Edits to an antibody Fv against a PhoU domain-containing protein

The binder covered a helical surface of a PhoU domain-containing protein from Nitrososphaerota, where a hydrophobic patch lay between a largely acidic flank and a pair of arginines. All structures and binding effects described here were computed, and however plausible, none was measured.

Target sequence: MAHVAKPLDNTLEAFQNIEDAISDIRSQKNVMTNPAMISDYDKILAYLEKASDDLINAIVIFRRHEGSL

Starting Fv: VH: QVQLQESGPGLVKPSETLSLTCAVSGYSISSGYLWGWIRQPPGKGLEWIGSIYKSGRTSYNPSLKSRVTISVDTSKNQFSLKLSSVTAADTAVYYCAGDNELRLDFDNWGQGTLVTVSS VL: QSVLTQPPSVSAAPGQKVTISCSGSSSNIGDYYVSWYQQLPGTAPKRLIYDDSYRASGIPDRFSGSKSGTSATLGITGLQTGDEADYYCGTTQSGSGIVFGGGTKLEIK

In silico complex, binder last:
């Protein structure tokens, strides 16, 4: 039970950590005035949002097997 | 025990903005994954309006996307819906709901609030 | 019109069994988990089934869910008058977000 469920729990935690990073970056961006820095932050957000979506897909796959644990 | 409660005006004039707030109690919004708005016109089925992650990232129903803004205020433990340029077709019971396990479904629902769009 | 098709109504007598279907496509039910919700008259929806076949906490085992290909099914056995409600399937539609079926009214005769 606990051994097989640990990768799912770690992946859920990774999702939460990426969502926290996105939140922090958006907060910093909201007070920025330098256009070059704003542009770089938009690029970082794009990568992190893609990673968040990919983690959701991985979690969906993990959950296909949750009932056999 | 987690509770969600919708609040806002029950009557909105055509062309104005419908504005609702969902207060979350017994649970931090930051501990959940996805927070959503669903509506149900009288006598009809459920329609997902959109959802928001704690990060402020949003996903909207494509048929409503041009008129919808969902926001989250973690310090107040609330999330909100704004739907602009309303018509009588927007008359519905509006529900807020939470996805607290990231299953892309809604495991907890508010009681709903009727919003009527009328002159 | 929902991309998930449910019969508008089903009916059965107390103690009987009923099934409620939800037909979709490879871009929703085929790739994503299905949940089922019960909406008693005048109340908010309540989740019955998640991940195709698992009962939500507190839901009696006479409620069951299954999926085959692009169709999902909610089963209810030992029907009681308190089961009279609207039932909705829900899932993800690729590229569009969350979708619900049109709903099925269960009548107990």
């Amino acid at each position: 039970m606990a051994h097989v469920a640990k990768p799912l729990d770690n992946t859920l935690e990774a999702f939460q950590n990426i969502e926290d990073a996105i939140s922090d970056i958006r907060s910093q961006k909201n007070v920025m005035t330098n256009p070059a820095m704003i542009s770089d932050y938009d690029k970082i957000l794009a990568y992190l949002e893609k990673a968040s979506d990919d983690l959701i897909n991985a979690i969906v796959i993990f959950r296909r097997h949750e009932g056999s644990l | 025990q987690v509770q969600l409660q919708e609040s806002g005006p029950g009557l909105v004039k055509p062309s104005e903005t419908l504005s609702l707030t969902c207060a979350v109690s017994g649970y931090s919004i930051s501990s959940g994954y996805l927070w959503g708005w669903i509506r149900q016109p009288p006598g009809k089925g459920l329609e997902w309006i959109g959802s928001i992650y704690k990060s402020g990232r949003t996903s909207y129903n494509p048929s409503l996307k041009s008129r919808v803004t969902i926001s989250v205020d973690t310090s107040k433990n609330q999330f909100s819906l704004k739907l602009s340029s309303v018509t009588a077709a927007d008359t519905a019971v509006y529900y807020c709901a939470g996805d607290n396990e990231l299953r892309l479904d809604f495991d907890n629902w508010g009681q709903g609030t009727l919003v009527t769009v009328s002159s | 019109q929902s991309v998930l098709t449910q019969p508008p109504s089903v009916s059965a007598a107390p103690g009987q069994k009923v099934t409620i279907s939800c037909s979709g496509s490879s871009s929703n039910i085929g790739d994503y988990y299905v949940s089922w919700y019960q909406q008693l008259p005048g109340t908010a929806p309540k989740r019955l089934i998640y991940d195709d076949s698992y009962r939500a906490s507190g839901i009696p085992d006479r409620f069951s869910g299954s999926k085959s290909g692009t169709s999902a099914t909610l089963g209810i056995t030992g029907l009681q008058t308190g089961d009279e409600a609207d039932y909705y399937c829900g899932t993800t539609q690729s590229g569009s977000g969350i979708v619900f079926g049109g709903g099925t009214k269960l009548e107990i005769k």

Numbering is sequential along each chain, and binder residues are marked VH or VL. At the start, VH Tyr33, Tyr53, Leu102 and Leu104 covered the patch formed by target Leu12, Phe15 and Ile56. CDR-H2 met the acidic flank, while CDR-H3 and VL reached target Arg63, Arg64 and Glu66. The starting Fv was the first running best.

Once VL Tyr33→Trp and VL Asp51→Leu were in the sequence, predicted affinity was about unchanged. The tryptophan packed against target Val60, Ile61 and Arg64 but lacked the tyrosine's hydrogen bonds to the target backbone. The leucine removed a negative charge near target Glu66 and lay against Arg63 and Arg64. Elsewhere, VL Asp52 gained a salt bridge and VH Lys54 lost one. Gains and losses may have cancelled, and neither edit was kept.

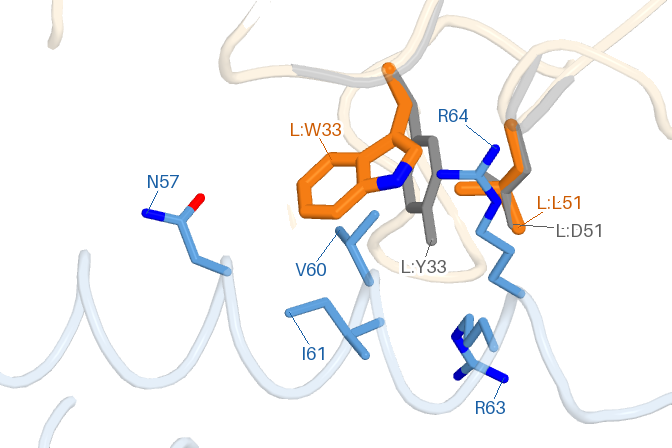
VL Tyr33→Trp and Asp51→Leu near target Val60, Ile61, Arg63 and Arg64, with the old binder laid onto the new pose (old side chains gray, new ones orange, target blue). The close-ups each come from a single predicted structure, whose polar contacts are dashed; a bond that most other predictions lack is treated as absent in the text.

Under VH Tyr53→Phe, VH Ser55→Gly and VL Tyr33→Ala, predicted affinity went down. The mutant could not be placed reliably, so its contacts were unknown. The edits removed the VH Ser55 hydroxyl, a partner for target Glu19, and the VL ring that lay on Arg63 and Arg64. Either loss could have mattered, and the set was discarded.

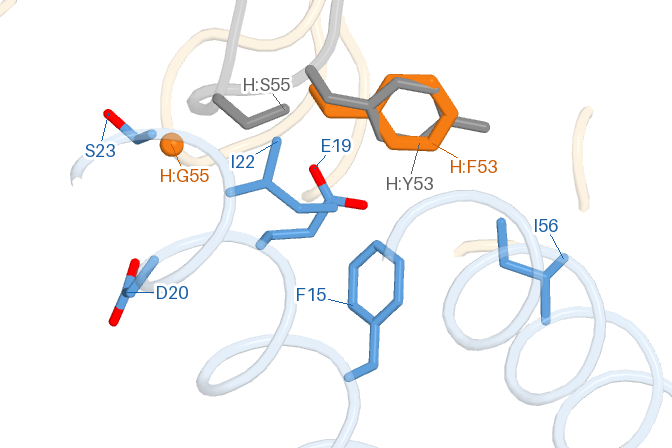
VH Ser55→Gly and Tyr53→Phe beside target Phe15, Glu19, Ile22 and Ser23.

Carrying VH Ser30→Tyr, VH Leu102→Val and VH Arg103→Tyr, the binder was impaired in modelled binding and was set aside. Its pose was uncertain. VH Ser30 had only grazed the target, but valine may have been too short to replace leucine on the hydrophobic patch, and tyrosine could not reproduce the arginine's salt bridge to target Glu66.

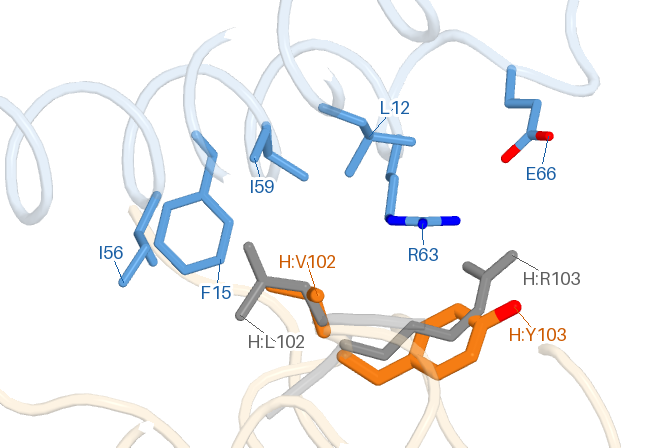
VH Leu102→Val and Arg103→Tyr with target Leu12, Phe15, Ile56, Arg63 and Glu66.

The mutant with VH Gly32→Ile, VH Leu104→Ala and VL Tyr54→Pro was predicted to be a compromised binder and was dropped. No dependable pose emerged. The original residues had, respectively, made a backbone hydrogen bond to target Gln16, covered Ile56 and rested on Gly67, so added bulk at the first site or lost packing at the others might have been responsible.

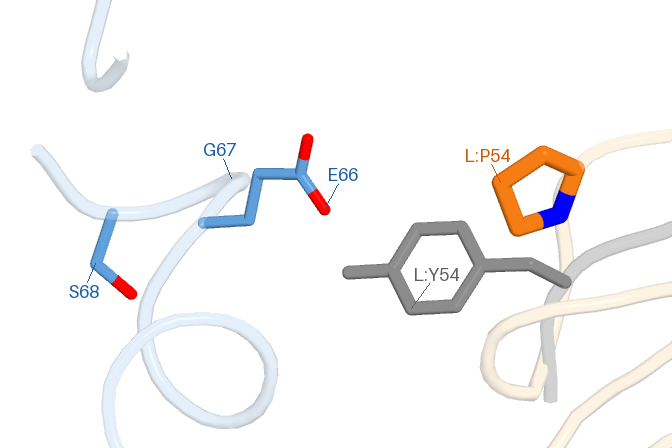
VL Tyr54→Pro near target Glu66, Gly67 and Ser68.

Once VH Ser31→Gly, VH Gly56→Arg and VH Leu102→Asn were introduced, expected affinity was lower, and they were not retained. Although the binding mode was unresolved, asparagine seemed a poor match for the hydrophobic patch. The new arginine also brought a positive charge to a position whose backbone had bonded to target Arg26.

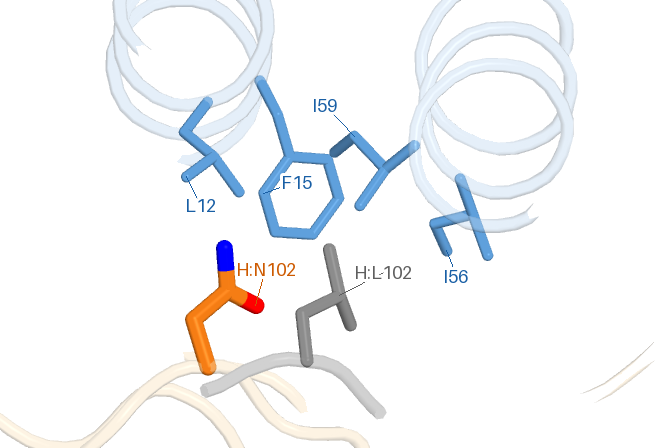
VH Leu102→Asn with target Leu12, Phe15, Ile56 and Ile59.

Under VH Arg57→Glu and VH Leu102→Trp, computed affinity fell and the pose became unreliable, so the running best stood. The arginine had formed salt bridges with target Glu19 and Asp53, which would probably repel a glutamate. Tryptophan may also have been too large for the leucine's site.

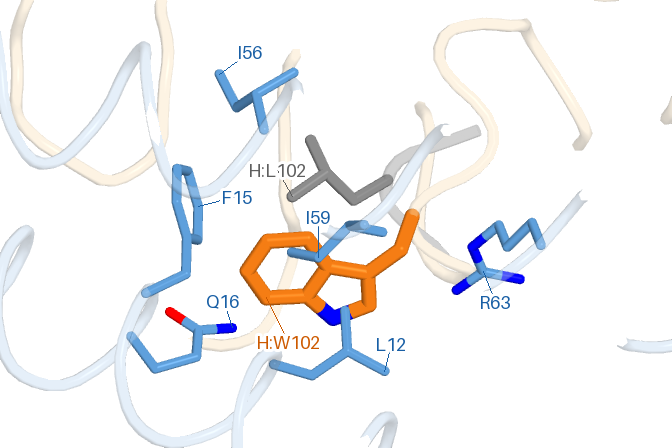
VH Leu102→Trp near target Leu12, Phe15 and Ile56, with the mutant laid onto the earlier design's pose.

Carrying VH Tyr33→Phe and VH Lys54→Arg, the binder was predicted to be weaker and was rejected. The tyrosine had packed on target Leu12, Phe15 and Gln16, and the lysine had bonded to Gln16 and Asp20. Ring and charge were both preserved, yet the mutant had no well-defined pose, a result the contacts did not explain.

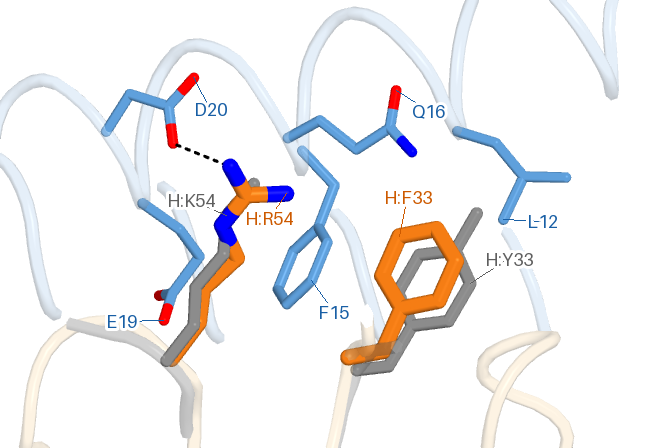
VH Lys54→Arg and Tyr33→Phe beside target Phe15, Gln16, Glu19 and Asp20.

The mutant with VH Arg57→Lys, VH Leu102→Pro and VL Asp31→Ile behaved as a poorer binder in the prediction and was not kept. Its placement was doubtful. Lysine retained the charge but perhaps could not span target Glu19, Ser52 and Asp53 as arginine had, and proline may have distorted CDR-H3. VL Asp31 had only brushed target Arg64.

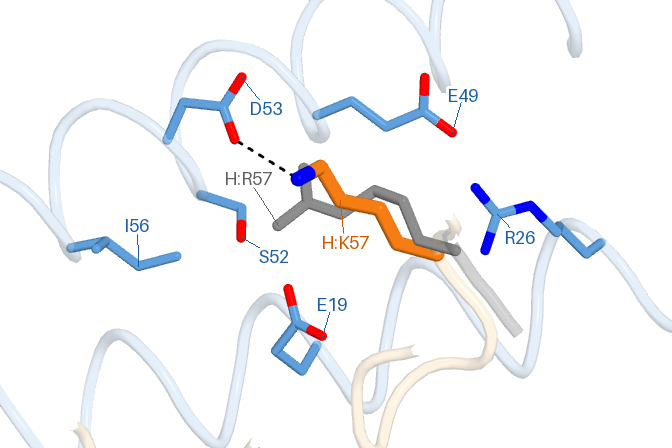
VH Arg57→Lys among target Glu19, Glu49, Ser52 and Asp53.

Once VH Leu102→Ile, VL Asp31→Glu and VL Asp51→Ser were in place, predicted affinity was higher, and all were carried forward. The isoleucine stayed on target Phe15 and Ile56 and exchanged Leu12 for Ile59. The serine packed on target Arg64 and made a backbone hydrogen bond with it, while the glutamate had no lasting contact. VH Leu104 also reached target Val60. Removing the negative charge near target Glu66 plausibly helped, though the mutant with leucine at VL position 51 had shown no net gain.

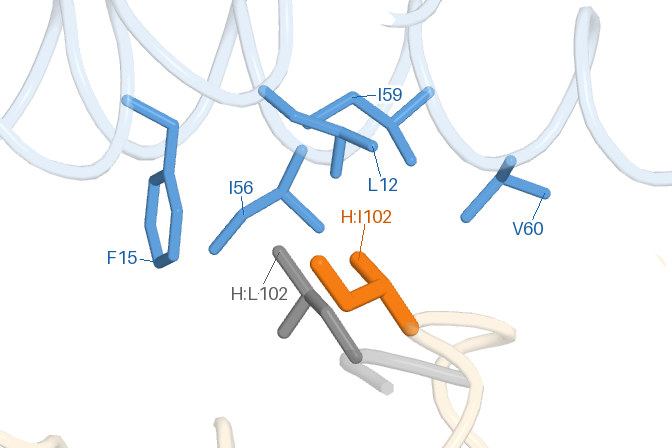
VH Leu102→Ile with target Leu12, Phe15, Ile56 and Ile59.

Under VH Arg57→Met, VL Tyr50→Ile and VL Asp52→Glu, expected affinity dropped sharply, and the edits were discarded. No trustworthy pose was found. The replaced VL residues had made little or no contact, which cast suspicion on methionine's inability to pair with target Glu19 and Asp53, although an indirect effect of framework residue VL Tyr50 remained possible.

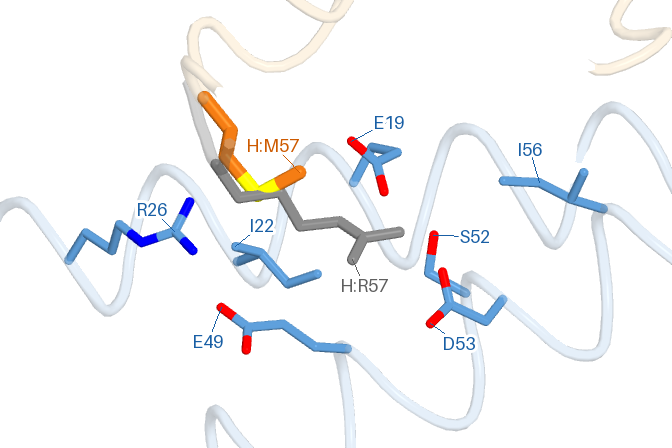
VH Arg57→Met among target Glu19, Glu49, Ser52 and Asp53.

Carrying VH Tyr53→Phe, VL Tyr33→Leu and VL Thr92→Tyr, the binder was improved in modelled binding and became the running best. The phenylalanine gave up a hydrogen bond that the tyrosine had by then formed with target Asp53, but gained packing on Phe15. The leucine kept target Val60 and Arg64 and traded Ile61 for Arg63, while VL Tyr92 made no persistent contact. VL Ser51 shifted to bond with target Glu66, and VL Glu31 formed a backbone hydrogen bond with Arg64. The earlier decline involving VH Tyr53→Phe therefore probably owed more to its companion edits.

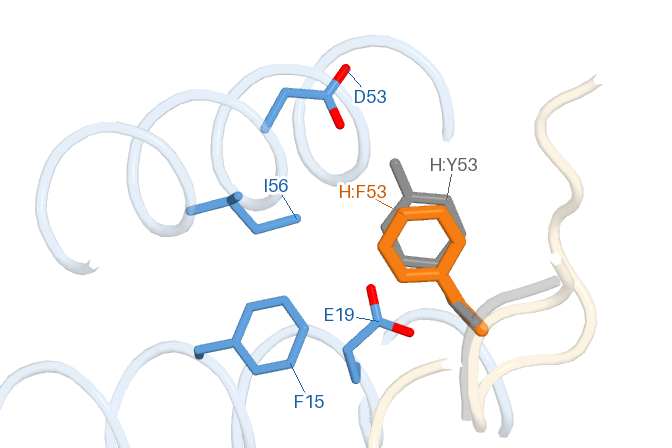
VH Tyr53→Phe with target Phe15, Glu19, Asp53 and Ile56.

The mutant with VH Leu104→Val and VL Glu31→Trp was computed to be a severely compromised binder, with no settled pose, and was dropped. Valine may not have reached target Ile56 and Val60 as leucine had, and tryptophan put a bulky neutral ring where an acid had complemented Arg64.

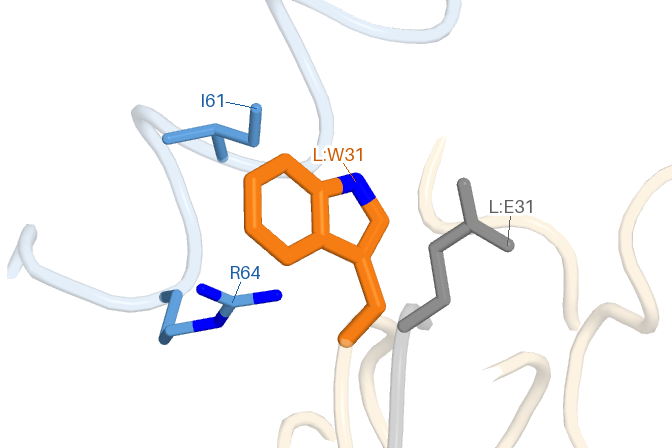
VL Glu31→Trp near target Ile61 and Arg64.

Once VH Gly56→Ile, VH Ile102→Phe and VL Leu33→Arg were in the sequence, predicted affinity was much lower, and none was retained. With the pose uncertain, crowding near target Arg26 or on the hydrophobic patch was one possible cause. Another was repulsion between the new arginine and target Arg63 and Arg64, on which the leucine had packed.

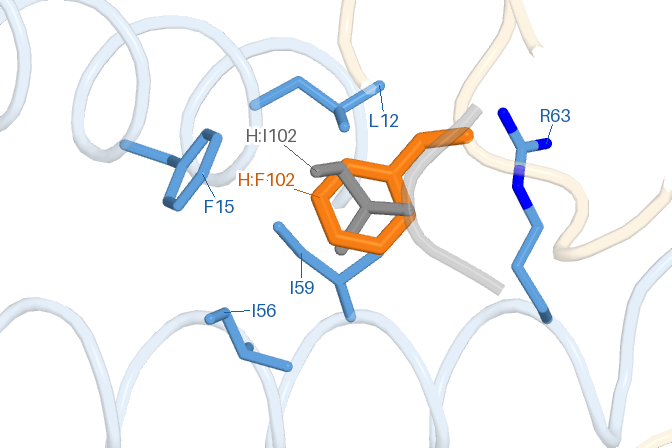
VH Ile102→Phe with target Leu12, Phe15, Ile56 and Ile59.

Under VL Ala56→Pro and VL Ser94→Pro, predicted affinity went up, and both were carried forward. Neither position held a steady target contact before or after, so the contacts offered no explanation. The prolines may have stiffened CDR-L2 and CDR-L3.

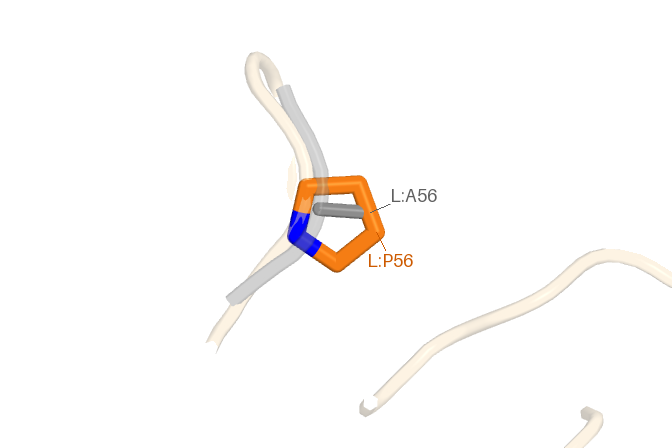
VL Ala56→Pro, with no target residue close enough to be drawn.

Carrying VL Leu33→Ala and VL Ser51→Asp, the binder was greatly impaired in modelled binding and was rejected. The alanine scarcely reached target Val60 and Arg64, where the leucine had packed. The aspartate gained a salt bridge to target Arg64 but lost the serine's hydrogen bond to Glu66. VL Glu31 also lost its bond to Arg64, and VL Lys67 came close to that like-charged residue. The new salt bridge apparently did not offset these changes.

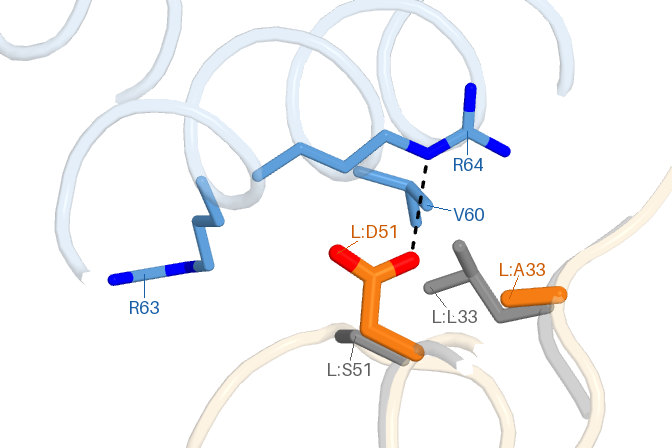
VL Ser51→Asp and Leu33→Ala near target Val60, Arg63 and Arg64, with the old binder laid onto the new pose.

The mutant with VH Phe53→Met and VH Ile102→Leu was predicted to be an improved binder, and both edits were kept. The methionine remained on target Phe15 and Glu19 but left Ile56. The restored leucine covered target Leu12, Phe15, Ile56 and Ile59, as the isoleucine had by then. VH Gly32 regained its backbone hydrogen bond to target Gln16, while VL Leu33 lost Val60. A subtly better fit was possible, but the contacts did not single out either edit.

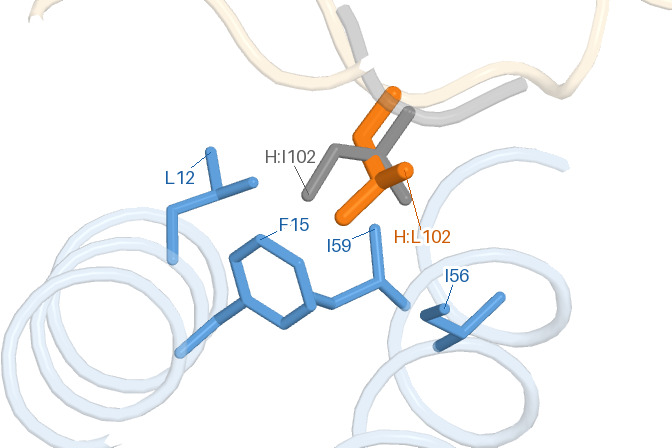
VH Ile102→Leu with target Leu12, Phe15, Ile56 and Ile59.

This mutant was the best overall, with a confidently modelled interface and far better predicted binding than the start. It differed from the starting Fv by VH Met53 and by VL Glu31, Leu33, Ser51, Pro56, Tyr92 and Pro94.

Final Fv: VH: QVQLQESGPGLVKPSETLSLTCAVSGYSISSGYLWGWIRQPPGKGLEWIGSIMKSGRTSYNPSLKSRVTISVDTSKNQFSLKLSSVTAADTAVYYCAGDNELRLDFDNWGQGTLVTVSS VL: QSVLTQPPSVSAAPGQKVTISCSGSSSNIGEYLVSWYQQLPGTAPKRLIYSDSYRPSGIPDRFSGSKSGTSATLGITGLQTGDEADYYCGTYQPGSGIVFGGGTKLEIK

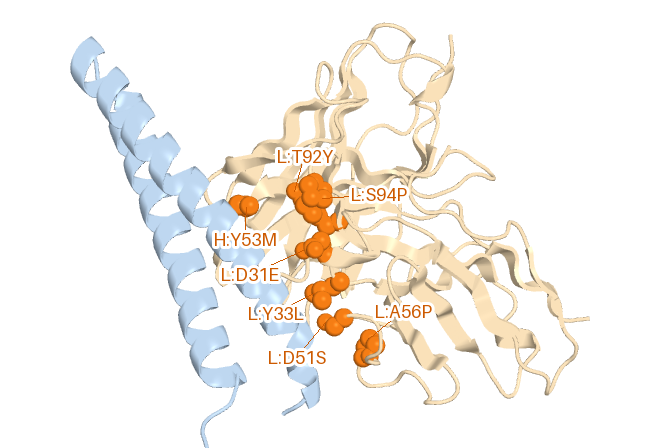
The whole final complex, with the target pale blue, the binder pale orange and side chains that differ from the start as orange spheres.

Because every mutant combined edits, the preferences at single positions remained inferences. On target Leu12, Phe15, Ile56, Ile59 and Val60, the predictions favored hydrophobic cover from leucine or isoleucine at VH 102, leucine at VH 104, tyrosine at VH 33 and methionine or phenylalanine at VH 53. On the acidic flank, they favored keeping VH Lys54, Ser55 and Arg57 against target Asp20, Glu19 and Asp53, with glycine at VH 32 and 56 for backbone bonds to Gln16 and Arg26. Around target Arg63, Arg64 and Glu66, they favored leucine at VL 33 for packing, VL Glu31 and VH Arg103 for salt bridges, and a small neutral serine at VL 51, supported by prolines at VL 56 and 94 outside the contact area. They argued against smaller, polar or aromatic residues at VH 102, shortening VH Leu104, replacing VH Arg57 or either glycine, alanine or arginine at VL 33, and an acid at VL 51.